# Nanobody variants against a PemK/MazF family toxin

The target is a type II toxin-antitoxin system PemK/MazF family toxin.

Target sequence: MKPYQRGDVVIIDVPIPASGHVQGGKRPWVIVQNNMGNQFSPTSIVVPLTTKMKRLEMPTHVAFVWENLEQSMVECEQVRVIDITEDWKYVCTLPPQIMSHIDTALRNAFFYGGGVTDGE

Starting nanobody (VHH), numbered sequentially along the chain: QLQLVESGGGLVQAGGSMRLSCAASGSIINLVLGWHRQAPGKQRELVAAIIASLIIYDDSVKGRFTISRDNTKNTVYLQMNSLKVEDTAVYYCARIIFGGDGPRYYWGQGTQVTVSS

Co-folded model of the target and the binder:
């Protein structure tokens, strides 16, 4: 099977932790890993999509409409590294303009996210 | 719980170079790791982060600092070149965990970097 590419939207079933604070379950995710990593790594870097248009003003959120997707929002503050499995289902590939906004939002997740939590 | 221990700090003259190390007590594969710094009287700020093949730098250090990792030694590095007095700070290694509430940080103890003119 050909490796996924940066910008691909894939359906992934991610377990929901007992805490319930992170995105999980069977849902679409956007691949943000570069294509060198996509070719050679058994893991990927992904951000989740949701159809809930909450807190659109956050600099880590990107809302868009594209192809057969319902109006969707990427939550870059929930970026993860996860194992690639054969259960992933390709949906579509986002265009460069949307990926550029996602790149900005992903950078913002590192600079605008929450404060110091433990180890104080 | 993963433990992070920074080393390599000290006194250096402006224009000089220094390499910081962050030794982890366990595997760093697939972790999001970063370096932050805190100057006296200022808030702790992100300097650089690494997530698999993605690397992010603060604009003030881009081109001068390089983050890297050695997964076999469970160690993250920050190579700092062309140091400026403004780079004087305590540098903290961090594991960054993203979630619905935003990022959480697991910090090391910090290592002092002092750049003299």
């Amino acid at each position: 099977m050909k490796p996924y590419q940066r910008g691909d939207v894939v359906i992934i079933d991610v377990p929901i932790p007992a805490s319930g604070h992170v995105q999980g379950g069977k849902r679409p995710w956007v691949i943000v890993q570069n294509n060198m990593g996509n070719q050679f790594s058994p893991t990927s870097i992904v951000v989740p999509l949701t159809t809930k248009m909450k807190r659109l003003e956050m600099p880590t959120h990107v809302a868009f409409v594209w192809e057969n997707l319902e109006q969707s929002m990427v939550e870059c503050e929930q970026v993860r590294v996860i194992d690639i499995t054969e259960d992933w289902k390709y949906v579509c590939t986002l265009p460069p303009q949307i990926m550029s906004h996602i790149d900005t939002a992903l950078r913002n997740a590192f600079f605008y996210g929450g404060g110091v939590t433990d180890g104080e | 719980q993963l433990q992070l221990v920074e080393s390599g700090g000290g006194l250096v003259q402006a224009g000089g170079s220094m390499r910081l190390s962050c030794a982890a007590s366990g595997s760093i594969i697939n972790l999001v790791l970063g370096w932050h710094r805190q100057a006296p009287g200022k808030q702790r700020e992100l300097v650089a982060a690494i997530i698999a093949s993605l690397i992010i730098y603060d604009d003030s250090v881009k081109g001068r600092f390089t983050i890297s990792r050695d997964n076999t030694k469970n160690t993250v590095y920050l190579q700092m070149n062309s140091l400026k007095v403004e780079d004087t700070a305590v540098y903290y290694c961090a594991r960054i965990i993203f979630g619905g509430d935003g990022p959480r940080y697991y910090w090391g103890q910090g290592t002092q970097v002092t750049v003299s003119s």

Every structure here is a prediction, and every effect comes from comparing computed interfaces, not from measurement.

## CDR2 and the start of CDR3

The first variant changes serine 53 to arginine in the nanobody's CDR2, and it is a poorer predicted binder than the starting sequence. Arginine puts a long, positively charged side chain in place of a small polar one. Neither sequence can be placed on the target with confidence, so no contact explains the difference. The starting design stays as the parent sequence, the best design so far and the one to which each new mutation is applied.

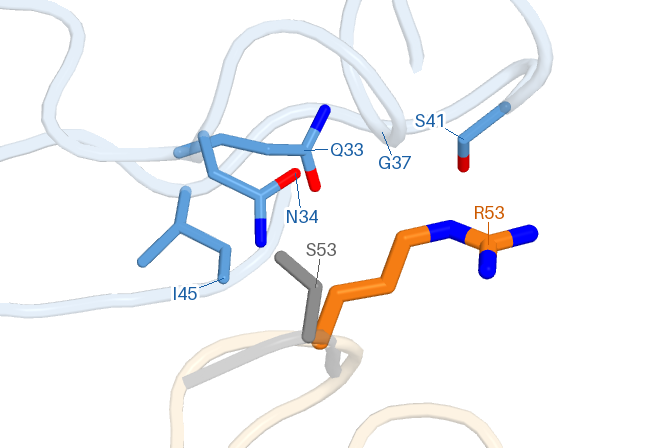
Serine 53 to arginine, with the old side chain in gray, the new one in orange, and target residues Gln33, Asn34, Gly37, Ser41 and Ile45 in blue. In every panel, a dashed line is a polar contact in that particular model; the text follows the consensus of the predictions, so the two can differ.

Mutating leucine 54 to phenylalanine, one position further along CDR2, is predicted to be harmful. The side chain stays hydrophobic but becomes a larger, rigid ring. Size or shape could be the problem, although the binding mode is too uncertain before and after to show a clash. Leu54 is kept.

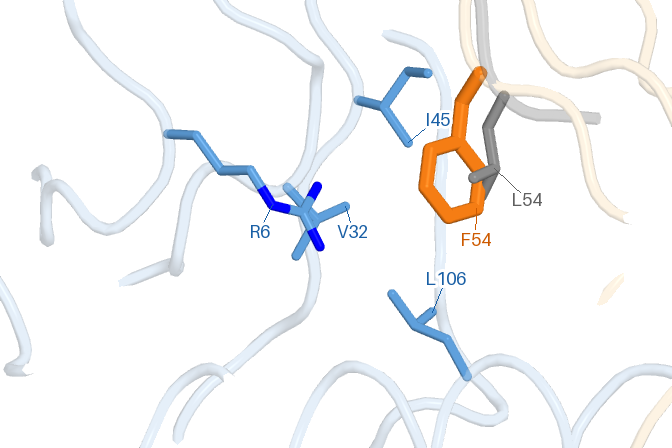
Leucine 54 to phenylalanine, shown with target residues Arg6, Val32, Ile45 and Leu106.

With isoleucine 96 to valine, near the start of CDR3, the nanobody is expected to be a weaker binder than the parent sequence. Valine keeps the branched shape of isoleucine and is one carbon smaller. Without a reliable model of either complex, it is unclear whether that carbon matters to the target or to the nanobody's own loop.

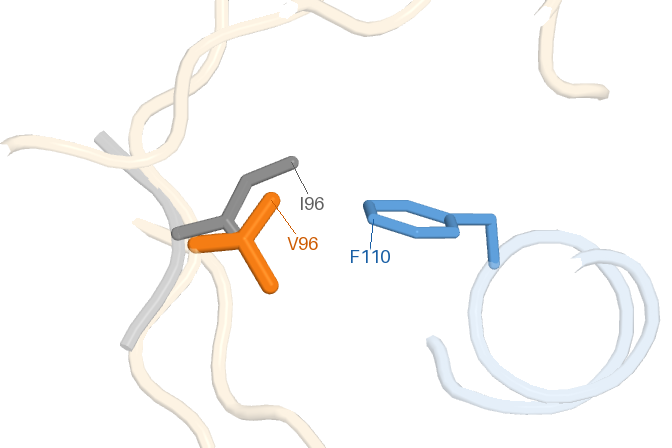
Isoleucine 96 to valine, shown with target Phe110.

The next variant pairs serine 53 to arginine in CDR2 with arginine 104 to lysine in CDR3, and it is a poorer predicted binder. Its position on the target is unresolved. The mutation at 53 is already unfavorable alone, and exchanging one positive side chain for another at 104 does not make up for it. The separate effect of Lys104 is unknown.

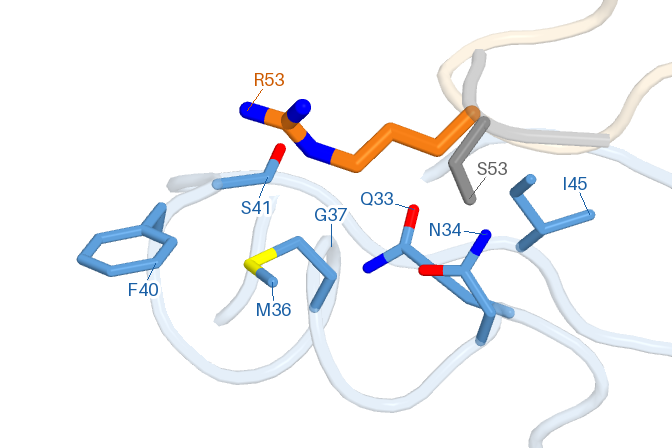
Serine 53 to arginine in the double variant, with target residues including Gln33, Asn34, Met36, Phe40 and Ile45.

Changing alanine 49 to valine in CDR2 is predicted to be harmful. Valine adds two methyl groups close to the backbone, which can be hard to accommodate in a tight space. That reading is only an inference, since neither complex is modelled well enough to show crowding. Ala49 stays.

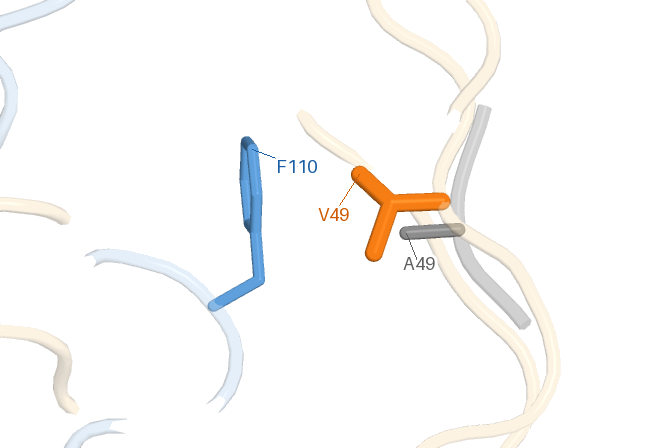
Alanine 49 to valine, shown with target Phe110.

In CDR3, phenylalanine 98 to lysine gives a poorer predicted binder. A flat hydrophobic ring gives way to a flexible chain with a positive tip, which is generally costly to bury. There are no dependable contacts for either residue against which to test that idea.

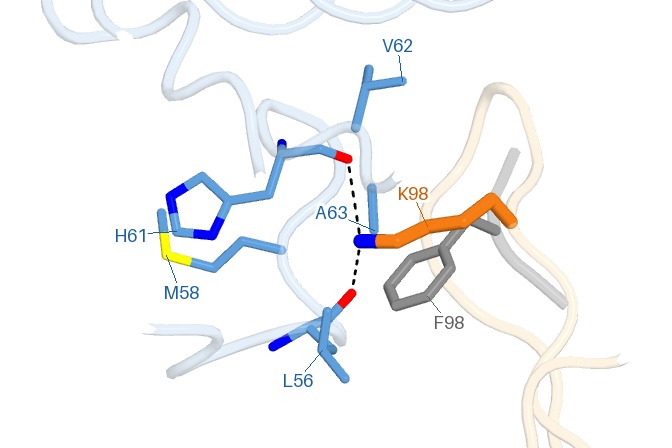
Phenylalanine 98 to lysine, with the old binder laid onto the new pose and target residues Leu56, Met58, His61, Val62 and Ala63 drawn.

At the same position, a variant with phenylalanine 98 to tyrosine is expected to be a weaker binder than the parent sequence. Tyrosine keeps the ring and adds only a hydroxyl. Both replacements at 98 introduce a polar group, so the position may prefer a purely hydrophobic side chain, though the docking remains uncertain. Phe98 is retained.

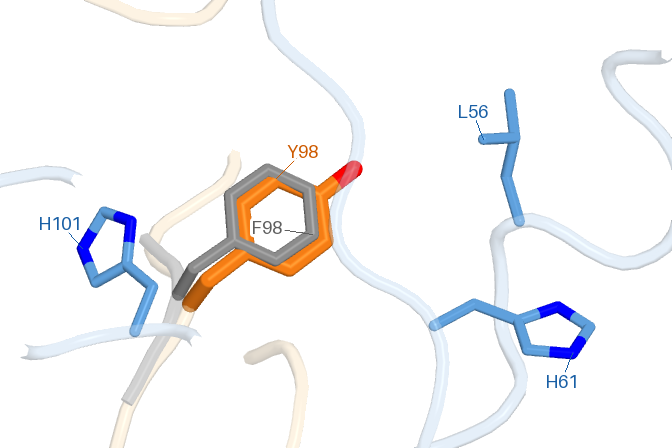
Phenylalanine 98 to tyrosine, with the old binder superimposed on the new pose and target residues Leu56, His61 and His101 drawn.

Back in CDR2, isoleucine 56 to asparagine is predicted to be harmful. The mutation trades a hydrocarbon side chain for a polar amide. Lost hydrophobic surface is a plausible cause, but the models give no trustworthy partner for either residue.

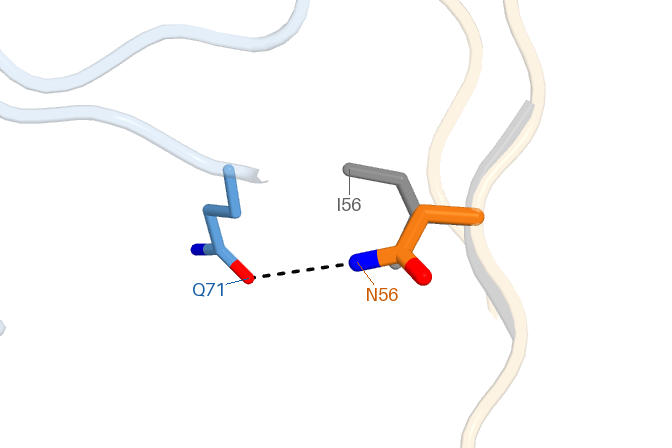
Isoleucine 56 to asparagine, with the old binder laid onto the new pose and target Gln71 drawn.

## The later part of CDR3 and the middle of CDR2

Combining leucine 54 to lysine in CDR2 with tyrosine 105 to histidine in CDR3 makes a poorer predicted binder. The first mutation places a charge at a hydrophobic position, and the second substitutes a smaller, more polar ring. The complex is poorly defined and neither mutation is tested alone, so the loss cannot be assigned to one of them. The starting design is still the parent sequence.

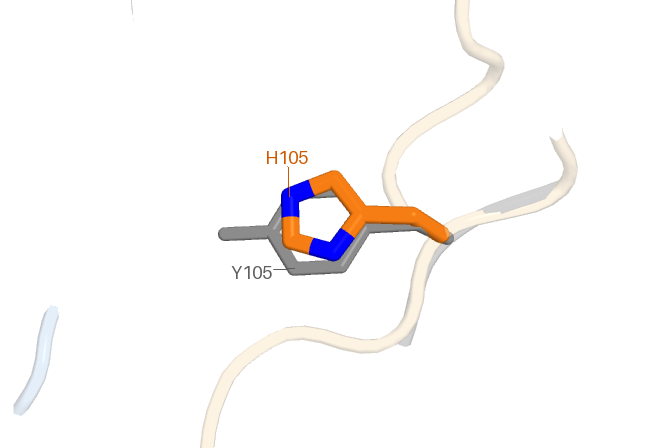
Tyrosine 105 to histidine, with the old binder overlaid on the new pose and no target residue close enough to draw.

A variant carrying proline 103 to asparagine and tyrosine 105 to leucine, both in CDR3, is expected to be a stronger binder. Unlike the parent sequence, it settles into a pose reliable enough to read. Asn103 makes a hydrogen bond to the backbone of target Ala109. Its own backbone bonds to the backbones of target Gly115 and Thr117, with a further bond to Thr117. Leu105 rests against target Val116 and forms main-chain hydrogen bonds with target Thr117 and Gly119.

CDR3 thus lies along the target's C-terminal tail in this model. Proline has no backbone NH to donate and restricts the shape of a loop, so replacing it may allow this pairing, while leucine offers a nonpolar partner for the valine. The gain belongs to the two mutations together, and both pass into the new parent sequence.

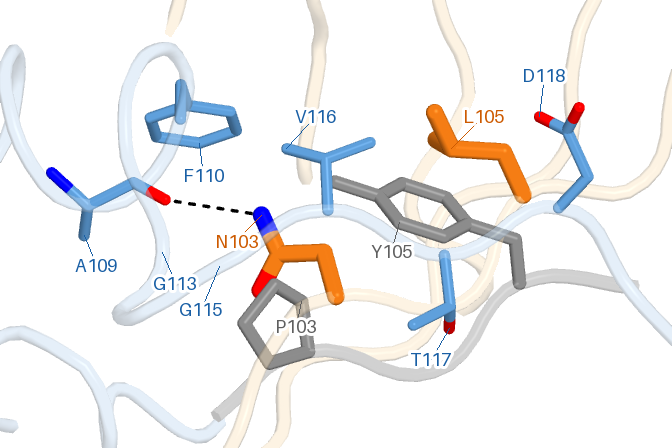
Proline 103 to asparagine and tyrosine 105 to leucine, with target residues including Ala109, Phe110, Gly115, Val116 and Thr117.

On that background, isoleucine 51 to leucine in CDR2 gives a far better predicted binder. Ile51 touches only Val81 of the target, whereas Leu51 reaches both Val79 and Val81. A contact also appears elsewhere, between nanobody Val32 in CDR1 and target Phe110.

Isoleucine and leucine have the same atoms and differ in where the side chain branches. Moving the branch away from the backbone probably gives a closer fit to the two target valines and may let the neighboring loop sit more snugly. Leu51 is carried forward.

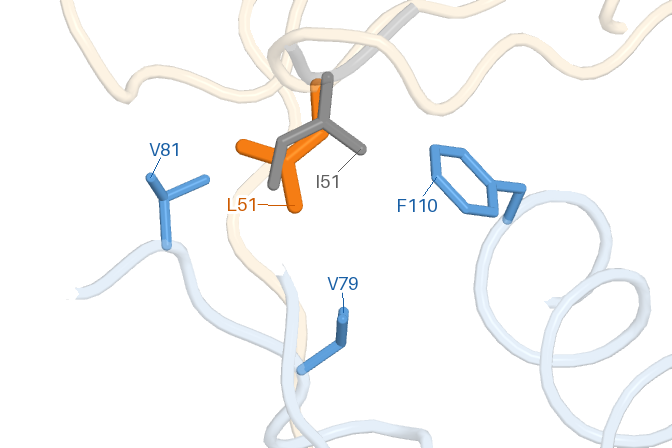
Isoleucine 51 to leucine, shown with target residues Val79, Val81 and Phe110.

Mutating aspartate 101 to leucine in CDR3 is predicted to be harmless, leaving the variant about level with the parent sequence. Asp101 forms a salt bridge with target Arg55, which Leu101 only grazes. The charge pair apparently adds little, as is common when water competes for both partners. With nothing gained, the parent sequence keeps Asp101.

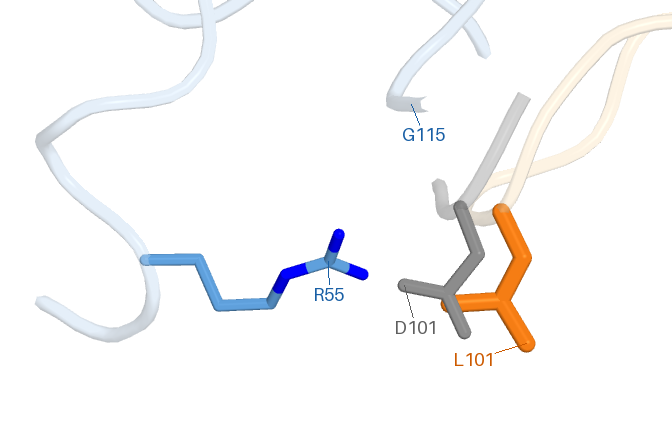
Aspartate 101 to leucine, shown with target residues Arg55 and Gly115.

With tyrosine 106 to serine, at the end of CDR3, the nanobody is expected to be about as strong a binder as before. Tyr106 lies against target Gly119 and Glu120, and the much shorter serine has no consistent contact with the target. These are the last two residues of the target chain and are likely to be mobile, which may explain why covering them is worth so little. The mutation is not carried forward.

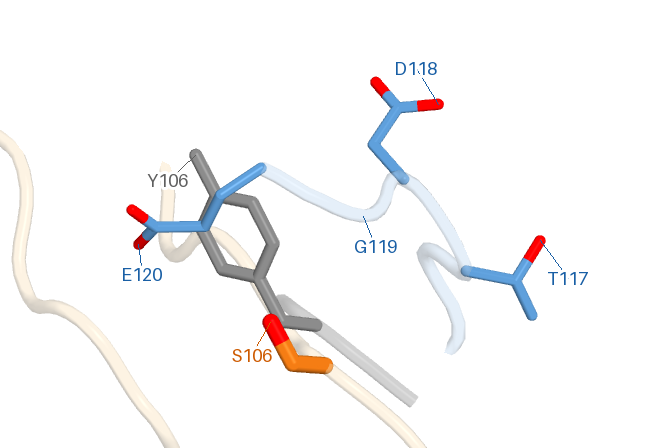
Tyrosine 106 to serine, shown with target residues Thr117, Asp118, Gly119 and Glu120.

## Positions facing the target's C-terminal helix

Changing isoleucine 56 to methionine in CDR2 is predicted to be helpful. Ile56 sits against Arg107, Phe110 and Phe111 on the target helix. Met56 keeps the first two partners and exchanges Phe111 for Leu106. Its longer, unbranched side chain can probably follow the helix surface to a spot that isoleucine does not reach.

The earlier loss with asparagine at this position also fits a need for hydrophobic packing, although it comes from a different parent sequence. Met56 joins the parent sequence.

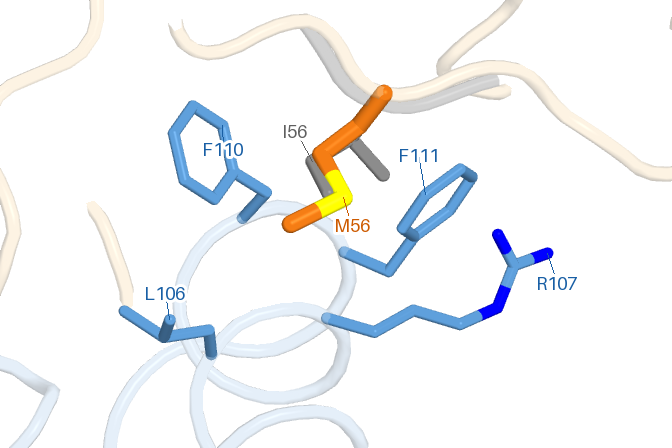
Isoleucine 56 to methionine, shown with target residues Leu106, Arg107, Phe110 and Phe111.

The variant with aspartate 58 to valine in CDR2 and asparagine 103 to glutamate in CDR3 is a far poorer predicted binder. In the parent sequence, Asp58 leans on target Phe111, while Asn103 hydrogen bonds to the backbone of target Ala109 and Phe110 and lies against Gly113. After the two mutations, the nanobody no longer has a well-defined place on the target.

A charged glutamate side chain cannot donate hydrogen bonds as asparagine does, which is one possible cause. Val58 may also contribute, and this variant does not separate the two. Neither is kept.

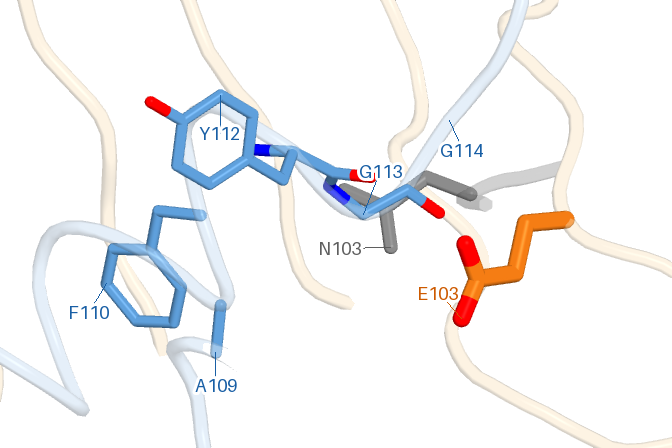
Asparagine 103 to glutamate, shown with target residues Ala109, Phe110, Tyr112, Gly113 and Gly114.

With the single mutation asparagine 103 to aspartate, the nanobody is expected to be a much weaker binder. The hydrogen bonds to target Ala109 and Phe110 disappear, as does the contact with Gly113. Asp103 makes only a main-chain hydrogen bond with target Gly115.

Aspartate has almost the same shape as asparagine, but a negatively charged oxygen replaces the amide NH2. The C-terminal end of a helix exposes backbone carbonyls, which accept hydrogen bonds and disfavor nearby negative charge. The likely cause is therefore a lost donor together with a mismatched charge. This also fits the glutamate variant, and the original proline likewise has no donor. Asn103 stays.

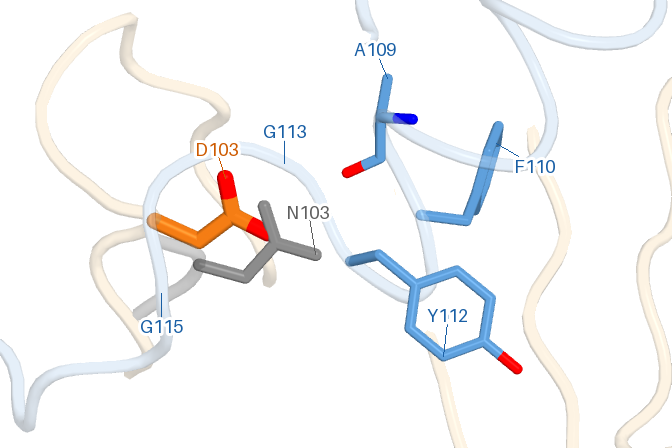
Asparagine 103 to aspartate, shown with target residues Ala109, Phe110, Tyr112, Gly113 and Gly115.

## The whole interface

The best design overall carries isoleucine 51 to leucine, isoleucine 56 to methionine, proline 103 to asparagine and tyrosine 105 to leucine. It is a far better predicted binder than the starting nanobody, and its interface is modelled with moderate confidence.

Final sequence: QLQLVESGGGLVQAGGSMRLSCAASGSIINLVLGWHRQAPGKQRELVAAILASLIMYDDSVKGRFTISRDNTKNTVYLQMNSLKVEDTAVYYCARIIFGGDGNRLYWGQGTQVTVSS

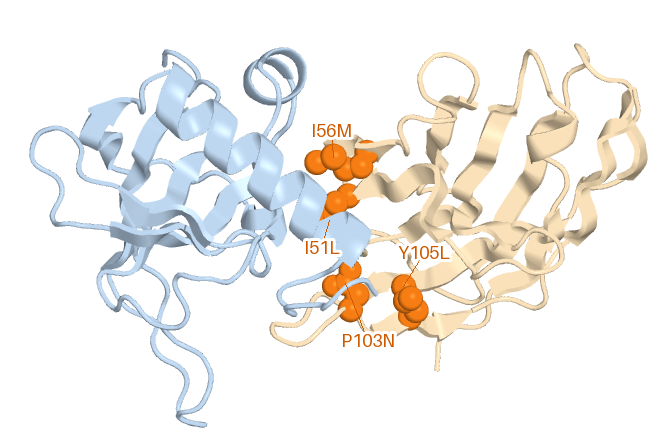
The final complex, with the target in pale blue, the nanobody in pale orange, and the side chains that differ from the start as orange spheres.

The predictions favor a binder that covers the target's hydrophobic surface around Phe110. Nanobody Val32, Leu46, Ala49, Leu54, Met56 and Phe98 all gather on that ring. Nearby, nanobody Leu51 spans target Val79 and Val81, supported by Phe98 on the former and Asn30 on the latter. Nanobody Ala52 and Leu54 cover target Ile45, while Leu46 and Asp58 meet target Phe111.

Shape matters within this patch. The favored side chains are leucine at 51 and a long, flexible methionine at 56, each ahead of isoleucine. Variants with uncertain poses give weaker support for keeping a small alanine at 49, serine at 53, leucine at 54, isoleucine at 96 and a nonpolar ring at 98.

Among polar contacts, the clearest predicted preference is for a neutral hydrogen-bond donor at nanobody position 103, where asparagine meets the backbone at the end of the target helix. Target Arg107 forms a salt bridge with nanobody Asp59 and a hydrogen bond with the backbone of Tyr57, though no variant tests either. The salt bridge from nanobody Asp101 and the tail contacts of Tyr106 can each be lost at little predicted cost. Leu105 is not among the main contacts of the final model, and its own contribution is unresolved.

The predictions argue against extra bulk at nanobody positions 49, 53 and 54, against polar side chains at 56 and 98, and most clearly against a negative charge at 103.